# Editing a nanobody against a Neisseriaceae protein

The target is a beta-ketoacyl synthase-like N-terminal domain-containing protein from Neisseriaceae.

Target sequence: MHFRLMNWSMASTHLVSPQHWYDWAHGSINPNTLPEIKPELSFLPALQRRRLSLSARLMFQAAYETVGEMRCPTVFVSHDGEINRSFELWQTLLRDGDVSPTSFGLSVHNALVGQWSMLRGDTHENTALAAQQDGWELAIMEAVALLHENAEQVLVVAADEPLRQPEIMANRAPFAYAVAALLARGGDWQLSRQSYLQDNGDYFGALNWVKNMILNRNSFTQFYQNSAWRWQCIR

Starting nanobody, numbered sequentially along the chain: QWQLVESGGGLVQAGGSLRLSCTASGFTVRGRYMGWYRQTAGNEREWVAFIRRSGFTSYADSVKGRFTISRDNAKNTVYLQMNSLKPEDTAVYYCAAYSNGFADTSWGQGTPVTVSS

The two are predicted to dock like this:
Amino acid sequence: MHFRLMNWSMASTHLVSPQHWYDWAHGSINPNTLPEIKPELSFLPALQRRRLSLSARLMFQAAYETVGEMRCPTVFVSHDGEINRSFELWQTLLRDGDVSPTSFGLSVHNALVGQWSMLRGDTHENTALAAQQDGWELAIMEAVALLHENAEQVLVVAADEPLRQPEIMANRAPFAYAVAALLARGGDWQLSRQSYLQDNGDYFGALNWVKNMILNRNSFTQFYQNSAWRWQCIR
Amino acid sequence: QWQLVESGGGLVQAGGSLRLSCTASGFTVRGRYMGWYRQTAGNEREWVAFIRRSGFTSYADSVKGRFTISRDNAKNTVYLQMNSLKPEDTAVYYCAAYSNGFADTSWGQGTPVTVSS
Repeated sequence: MHFRLMNWSMASTHLVSPQHWYDWAHGSINPNTLPEIKPELSFLPALQRRRLSLSARLMFQAAYETVGEMRCPTVFVSHDGEINRSFELWQTLLRDGDVSPTSFGLSVHNALVGQWSMLRGDTHENTALAAQQDGWELAIMEAVALLHENAEQVLVVAADEPLRQPEIMANRAPFAYAVAALLARGGDWQLSRQSYLQDNGDYFGALNWVKNMILNRNSFTQFYQNSAWRWQCIR
Repeated sequence: QWQLVESGGGLVQAGGSLRLSCTASGFTVRGRYMGWYRQTAGNEREWVAFIRRSGFTSYADSVKGRFTISRDNAKNTVYLQMNSLKPEDTAVYYCAAYSNGFADTSWGQGTPVTVSS
């Protein structure tokens, strides 16, 4: 599938400056040696900020850094089934524009229904780690479907955080982060699922995508336990 | 075209203050990570400060507590307030704007700052 990457941003509790992200991507810093700093969400009312989980704070910061007050359909991917609460709060942030709640709801509903069924099964019964591994690419695929229906631009937001029980052998983020990307039709990026799979050790989802993007890689493969996705920029 | 124009540099005695300005055209500072870097002769540019769209700020250890980055969206301008200046703060100061994470970086032409002892 093809799409245009209009803008993207990231947020983390440990990597807060451009230099931190650069050094991390080059292997020059261990994020766990840095102090944990929660995002300030000064664009939100103080009462709403107090009720947000860490993942929601990170998602809102990354999303706001990407689109500001611009309104568009949004696909959220997160662990722990917080997607509805984060979606409602993000819609509150964007309420001052021309996007109707019904039109936005229908577009996101189709994407969310697919993601909801996957998240509900994984979140309720187990922390369904295999179902979340390539969530970044699956969310982009859903966003591209929305672009081909009636959306001009679609925002994709992913978040992850470390497991509280480290003895569980799960591919989760080494630190809490979120990534947001704004997509449009056409453009420079091609994303395809590969038929060839390798047995991989470590995986960090959208965080590994951020690493490849900071390293200015125009062609790379995201390897997961049961899937692989090829990213190519044709610029 | 995107442009960044720095101003407010000059000569100042140690312990003094300066305020640098960076005015953007062709894009809004509100929509970007904005930062300040500095460069001494024969060295690479070093990071000084940045500000996010959200207003979150961060500083290099060498300037923390002395420098303050701020933004005026109405004037499309970013400031660097430099207090308690030291001779080692002598450099050319550059404004930077980021997009796409920081894969796309726009630079100004720089404003020289000299701090005399």

All structures and binding effects described here are computed predictions, and none has been measured.

## 1. S58T

Is S58T, in the binder's CDR2, deleterious to binding of the target?

Prediction: No, it is about neutral. S58 only grazes target V16 and S17. Threonine keeps the hydroxyl and adds a methyl group, and it packs against V16 and hydrogen-bonds to its backbone. The closer contact brings no clear benefit, so the starting design is kept.

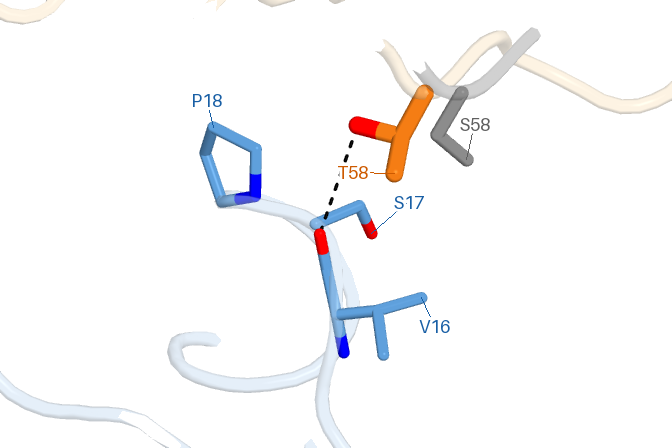
S58T beside target V16, S17 and P18, with the old side chain in gray, the new one in orange and target residues in blue. The close-ups each come from a single predicted structure, whose polar contacts are dashed; the text counts only contacts that most of the models share.

## 2. D104L

True or false: relative to the best design so far, D104L in CDR3 would favor binding to the target.

Prediction: False; it would disfavor binding. D104 has no stable contact with the target, yet the leucine variant cannot be placed confidently. The contacts do not explain this, though replacing a charged side chain with a hydrophobic one might alter the loop's shape. D104 stays.

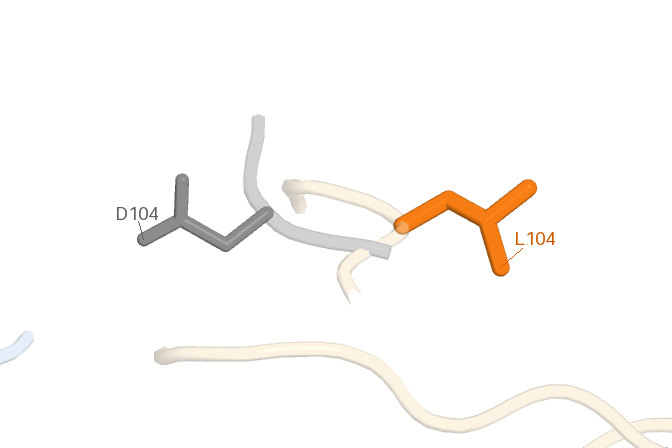
D104L overlaid on the earlier design's pose, with no target residue near enough to draw.

## 3. S54R+N100F

Does S54R+N100F, spanning CDR2 and CDR3, disrupt the binder's association with the target?

Prediction: Yes, association is severely disrupted. S54 hydrogen-bonds to target S42 and E65 and nestles against F43 and Y64. N100 rests on target W8 and makes backbone hydrogen bonds to N7 and W8. With both replaced, no reliable binding arrangement emerges. The larger side chains may crowd these sites, but either edit could be responsible. Neither is kept.

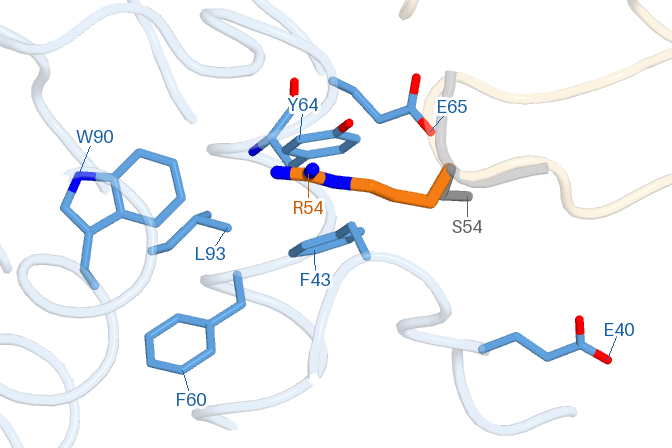
S54R overlaid on the earlier design's pose, among target residues including E40, F43, Y64 and E65.

## 4. R53I

What verdict would you give R53I, in CDR2, for binding the target?

Prediction: Unfavorable; binding is expected to go down. R53 lies against target Y64, E65 and G68, and its backbone hydrogen-bonds to E65. The isoleucine variant's position on the target is uncertain. A long, flexible, positive side chain may suit this acidic helix end better than a branched hydrocarbon does. R53 is retained.

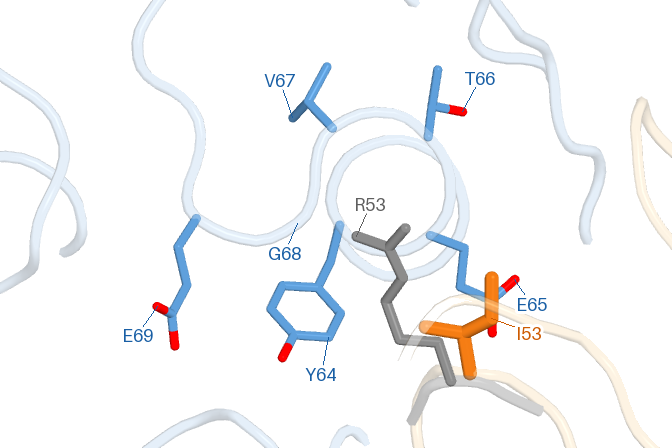
R53I beside the target stretch from Y64 to E69.

## 5. S58Q

After S58Q in CDR2, does the binder bind the target more or less avidly?

Prediction: Apparently neither; modelled binding looks unchanged. The longer glutamine packs against target V16, which serine only brushes. Together with S58T, this suggests that the position accepts polar side chains of different sizes, and that reaching V16 is not enough to help. Serine stays.

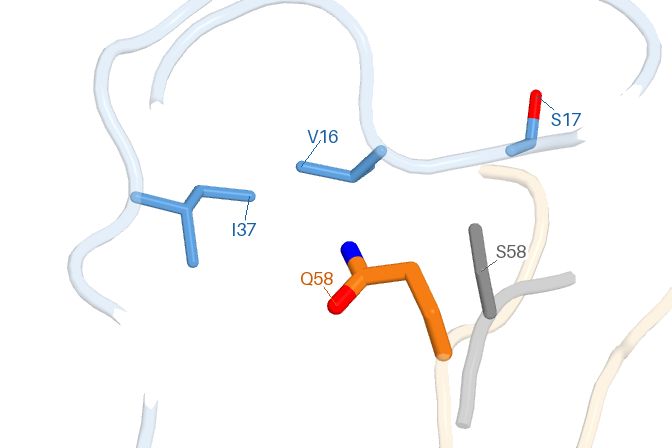
S58Q with target V16, S17 and I37.

## 6. N100Q

Is N100Q, in CDR3, deleterious to binding of the target?

Prediction: Yes, strongly deleterious. N100 sits against target W8, with backbone hydrogen bonds to the strand at N7 and W8. Glutamine offers the same amide one methylene farther out, yet it leaves the complex without a dependable model. The fit against this strand may therefore depend on side-chain geometry as well as polarity. The edit is dropped.

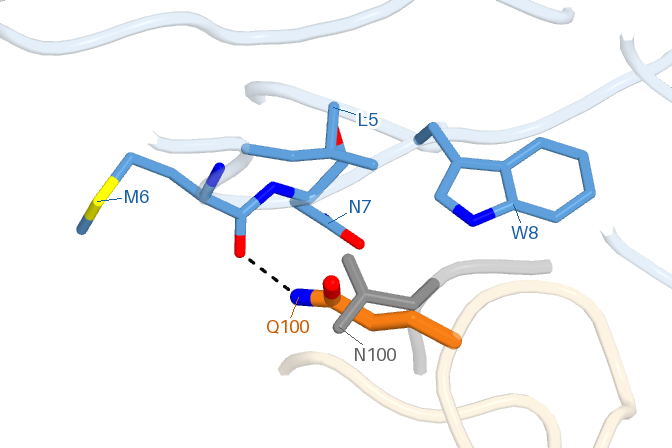
N100Q next to target L5, M6, N7 and W8.

## 7. Y33H+T57K

True or false: relative to the best design so far, Y33H+T57K, in CDR1 and CDR2, would favor binding to the target.

Prediction: True, and by a large margin. Y33 packs against target E65 and hydrogen-bonds to the backbone of M10, while the smaller histidine keeps only the E65 contact. Neither threonine nor lysine at position 57 touches the target steadily. Elsewhere, binder S54 gains packing against E65, and binder R53 loses its packing against Y64 and G68 and its backbone hydrogen bond to E65.

A smaller ring may let neighboring residues settle around E65, and lysine may add a longer-range attraction to this acidic patch. Neither edit is tested alone, so the credit belongs to the pair. Both are carried forward.

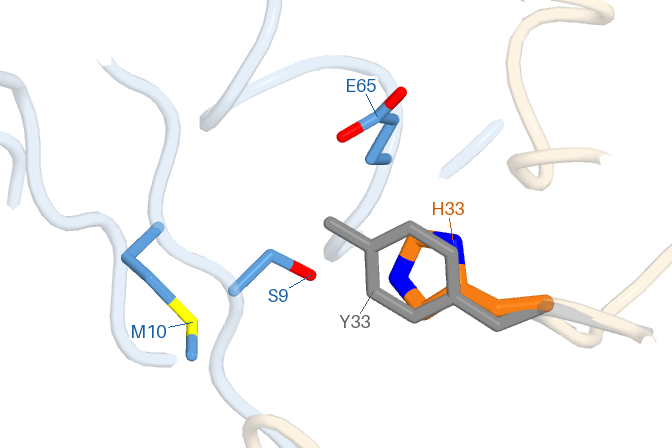
Y33H with target S9, M10 and E65.

## 8. G101W

Does G101W, in CDR3, disrupt the binder's association with the target?

Prediction: Yes, association is greatly disrupted. G101 makes a backbone-to-backbone hydrogen bond with target W8, whereas the tryptophan variant has no well-defined placement. Glycine has no side chain and allows unusual backbone angles, which probably lets the loop approach the strand where a bulky indole cannot. G101 stays.

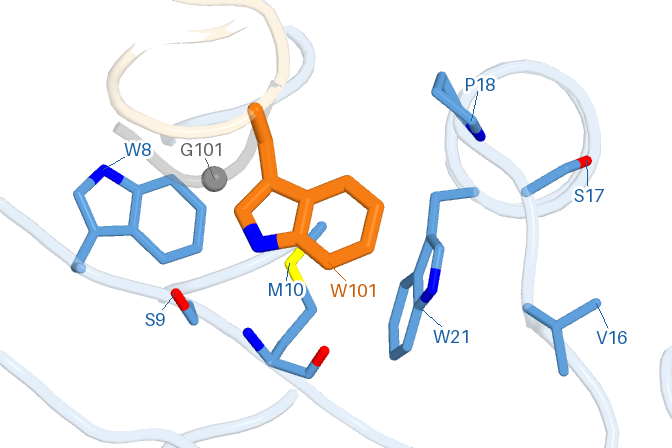
G101W overlaid on the earlier design's pose, with target residues including W8, M10, P18 and W21.

## 9. R52H

What verdict would you give R52H, in CDR2, for binding the target?

Prediction: Very unfavorable; computed binding falls sharply. In the best design so far, R52 hydrogen-bonds to the backbones of target M10 and V16, packs against E65 and forms a salt bridge with it. Histidine is shorter and mostly uncharged, and its variant cannot be positioned reliably. It may neither reach these partners nor fill the space well. R52 is retained.

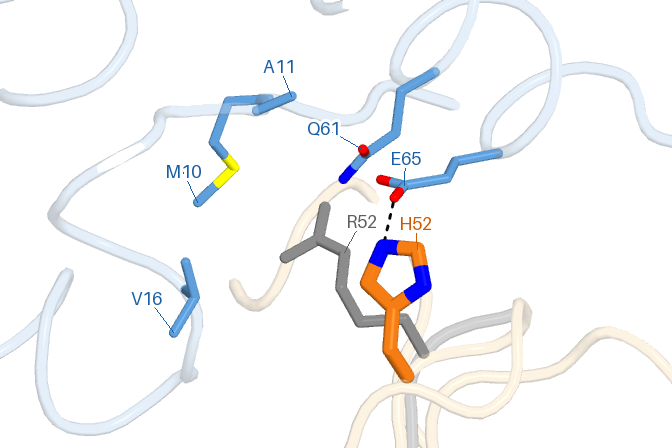
R52H among target M10, A11, V16, Q61 and E65.

## 10. A103Y

After A103Y in CDR3, does the binder bind the target more or less avidly?

Prediction: Less avidly, it seems. A103 makes only glancing contact with target M213. Tyrosine reaches target N216, packing against it and forming a hydrogen bond. However, binder F50 loses contact with target S17, and binder R52 loses its hydrogen bond to V16. The large ring may nudge the binder out of a better overall fit. Alanine stays.

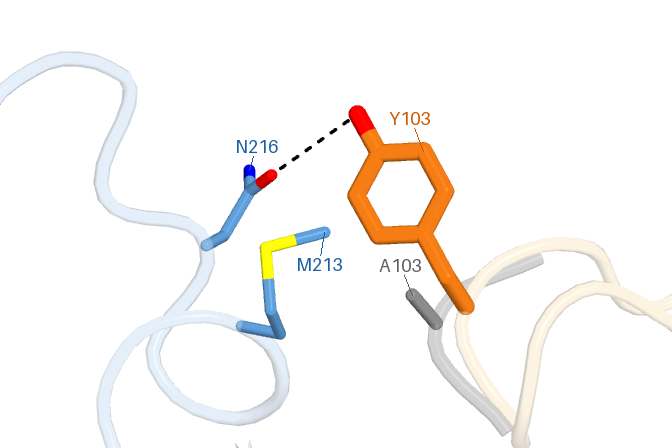
A103Y beside target M213 and N216.

## 11. T28P+F102G

Is T28P+F102G, in CDR1 and CDR3, deleterious to binding of the target?

Prediction: Yes, highly deleterious. T28 has no lasting target contact, while F102 covers a hydrophobic patch formed by target M10, P18 and W21. The variant finds no convincing binding position. Losing the phenyl ring is a plausible cause, although proline could also distort CDR1, and the two effects cannot be separated. Both edits are discarded.

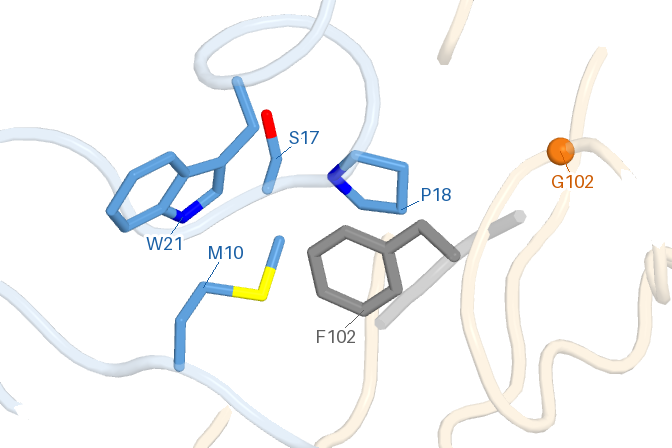
F102G overlaid on the earlier design's pose, with target M10, S17, P18 and W21.

## 12. S58T+T105V

True or false: relative to the best design so far, S58T+T105V, in CDR2 and CDR3, would favor binding to the target.

Prediction: True. T58 turns a faint contact with target V16 into packing and a hydrogen bond to its backbone. Position 105 has no steady target contact before or after. Binder F56 trades target V16 for P39, and binder R52 loses its hydrogen bond to V16.

S58T alone is neutral in the starting design, so valine may contribute, perhaps by steadying CDR3. The background has since changed, however, and T105V is not tested separately. Both edits join the best design so far.

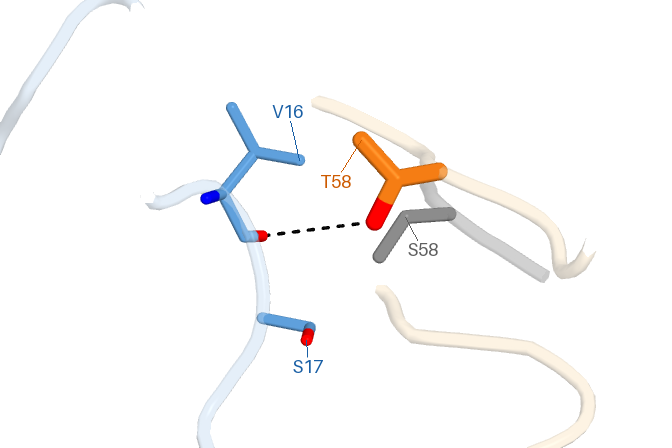
S58T with target V16 and S17.

## 13. R52K+N100S

Does R52K+N100S, in CDR2 and CDR3, disrupt the binder's association with the target?

Prediction: Yes, the disruption is large. R52 links the backbone of target M10 with E65, and N100 lies along target N7 and W8. The variant's binding geometry is unresolved. Lysine keeps the charge but lacks arginine's flat guanidinium group, while serine offers less surface to W8. Either change could matter, and neither is kept.

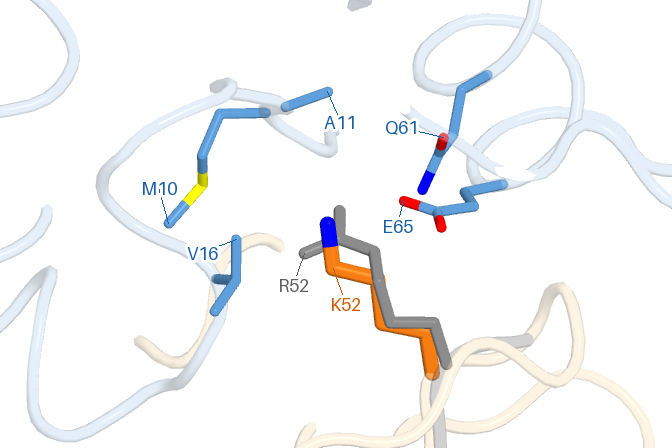
R52K among target M10, A11, V16, Q61 and E65.

## 14. F50T

What verdict would you give F50T, in CDR2, for binding the target?

Prediction: Favorable; binding is expected to go up. F50 presses on target S17 and P18, whereas threonine touches only P18. The binder's framework residue W47 now also reaches P18, and binder F56 returns to target V16 while leaving I37. Hydrogen bonds from binder T58 to target V16 and from binder N100 to target N7 are lost.

Removing the ring may allow a closer fit around P18 that outweighs those losses. F50T is carried forward.

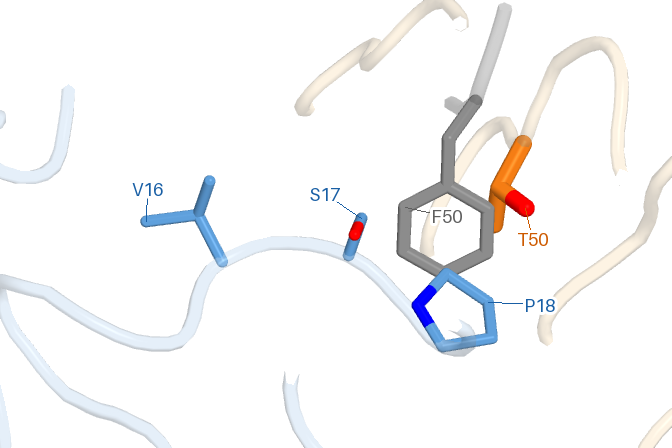
F50T beside target V16, S17 and P18.

## 15. T50Y+R53W

After T50Y+R53W, both in CDR2, does the binder bind the target more or less avidly?

Prediction: Far less avidly, it seems. Y50 contacts target S17 as well as P18, and binder W47 loses its contact with P18. W53 spreads over target Y64 through G68 but lacks arginine's hydrogen bonds to the backbones of E65 and T66. Binder S54 and N100 gain backbone hydrogen bonds to target E65 and W8, respectively, and binder F56 regains target I37.

Broader contact need not mean a better fit. Renewed bulk at position 50 and lost polar interactions at 53 could both contribute. Neither edit is kept.

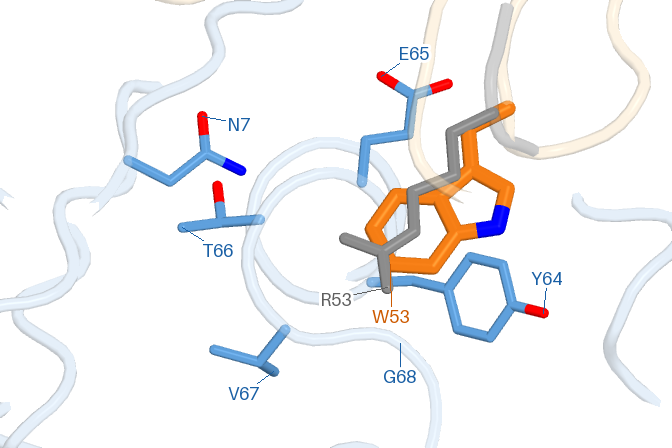
R53W with target N7 and Y64 through G68.

## 16. R53S+N100Y

Is R53S+N100Y, in CDR2 and CDR3, deleterious to binding of the target?

Prediction: Yes, deleterious. S53 keeps a hydrogen bond to the backbone of target E65 but gives up arginine's packing there and its bond to T66. Y100 extends the contact with target W8 to M6 and N7. Meanwhile, binder S54 loses its backbone hydrogen bond to target S42, and binder F56 leaves target V16. The added aromatic surface apparently fails to offset these losses, though neither edit can be singled out. Both are dropped.

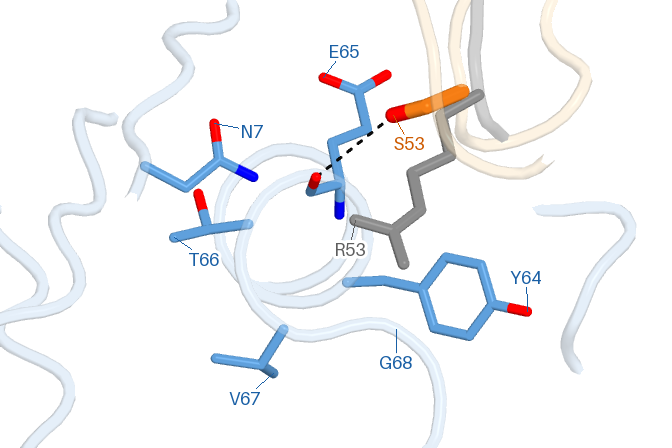
R53S with target N7 and Y64 through G68.

## 17. R52F

True or false: relative to the best design so far, R52F in CDR2 would favor binding to the target.

Prediction: False; binding would be essentially unaffected. Phenylalanine still packs against target E65 but loses the salt bridge and the hydrogen bond to M10. Binder R53 gains a backbone hydrogen bond to E65 and contacts with target V67 and G68, while binder S54 and T58 lose their packing against E65 and V16, respectively.

The salt bridge thus appears dispensable here, perhaps because the flat ring fills the space and R53 compensates. Why histidine fares so much worse is unclear, and it is tested in an earlier background. R52 stays.

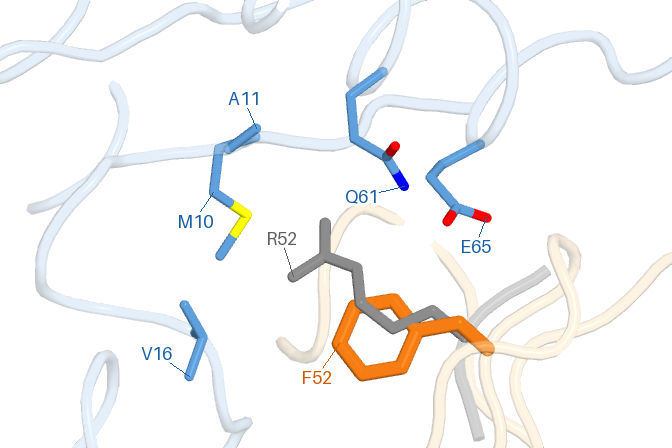
R52F among target M10, A11, V16, Q61 and E65.

## The final design and what the target wants

The best design overall is variant 14, which carries Y33H+F50T+T57K+S58T+T105V. It is predicted to bind far better than the starting design, and its interface is modelled with confidence.

Final sequence: QWQLVESGGGLVQAGGSLRLSCTASGFTVRGRHMGWYRQTAGNEREWVATIRRSGFKTYADSVKGRFTISRDNAKNTVYLQMNSLKPEDTAVYYCAAYSNGFADVSWGQGTPVTVSS

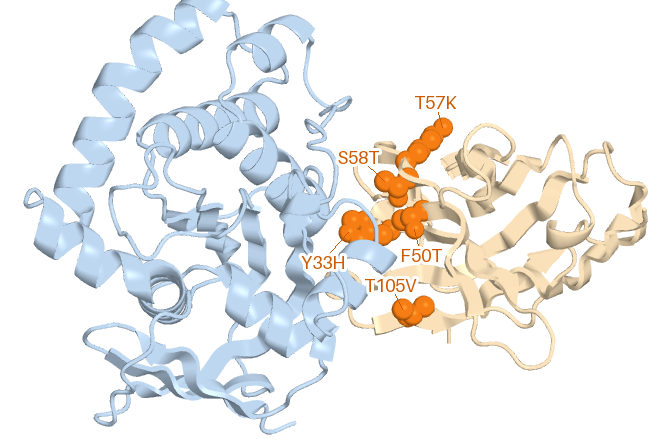
The whole final complex, with the target in pale blue, the binder in pale orange and the side chains that differ from the start as orange spheres.

Along the target's W8 strand and the hydrophobic patch of M10, P18 and W21, the predictions favor keeping the binder's N100, G101 and F102. These supply a compact amide, a close backbone approach and an aromatic surface. Single edits support the first two, while the case for F102 rests on its contacts and a paired edit.

Around target E65, they favor the binder's H33, a small polar S54 and a long, positive R53. Binder position 52 accepts arginine or, in the final background, phenylalanine. Around target V16 to P18, they favor threonine over phenylalanine at binder position 50, with W47, F56 and Y98 providing aromatic packing. Position 58 tolerates several polar side chains. Binder K57 and V105 make no steady target contact and, like H33, are supported only as members of pairs.

The predictions argue against lengthening the binder's N100, adding bulk at 101 or 103, and placing histidine at 52, isoleucine at 53 or leucine at 104. On this target, they favor a close fit over large side chains that merely add contacts.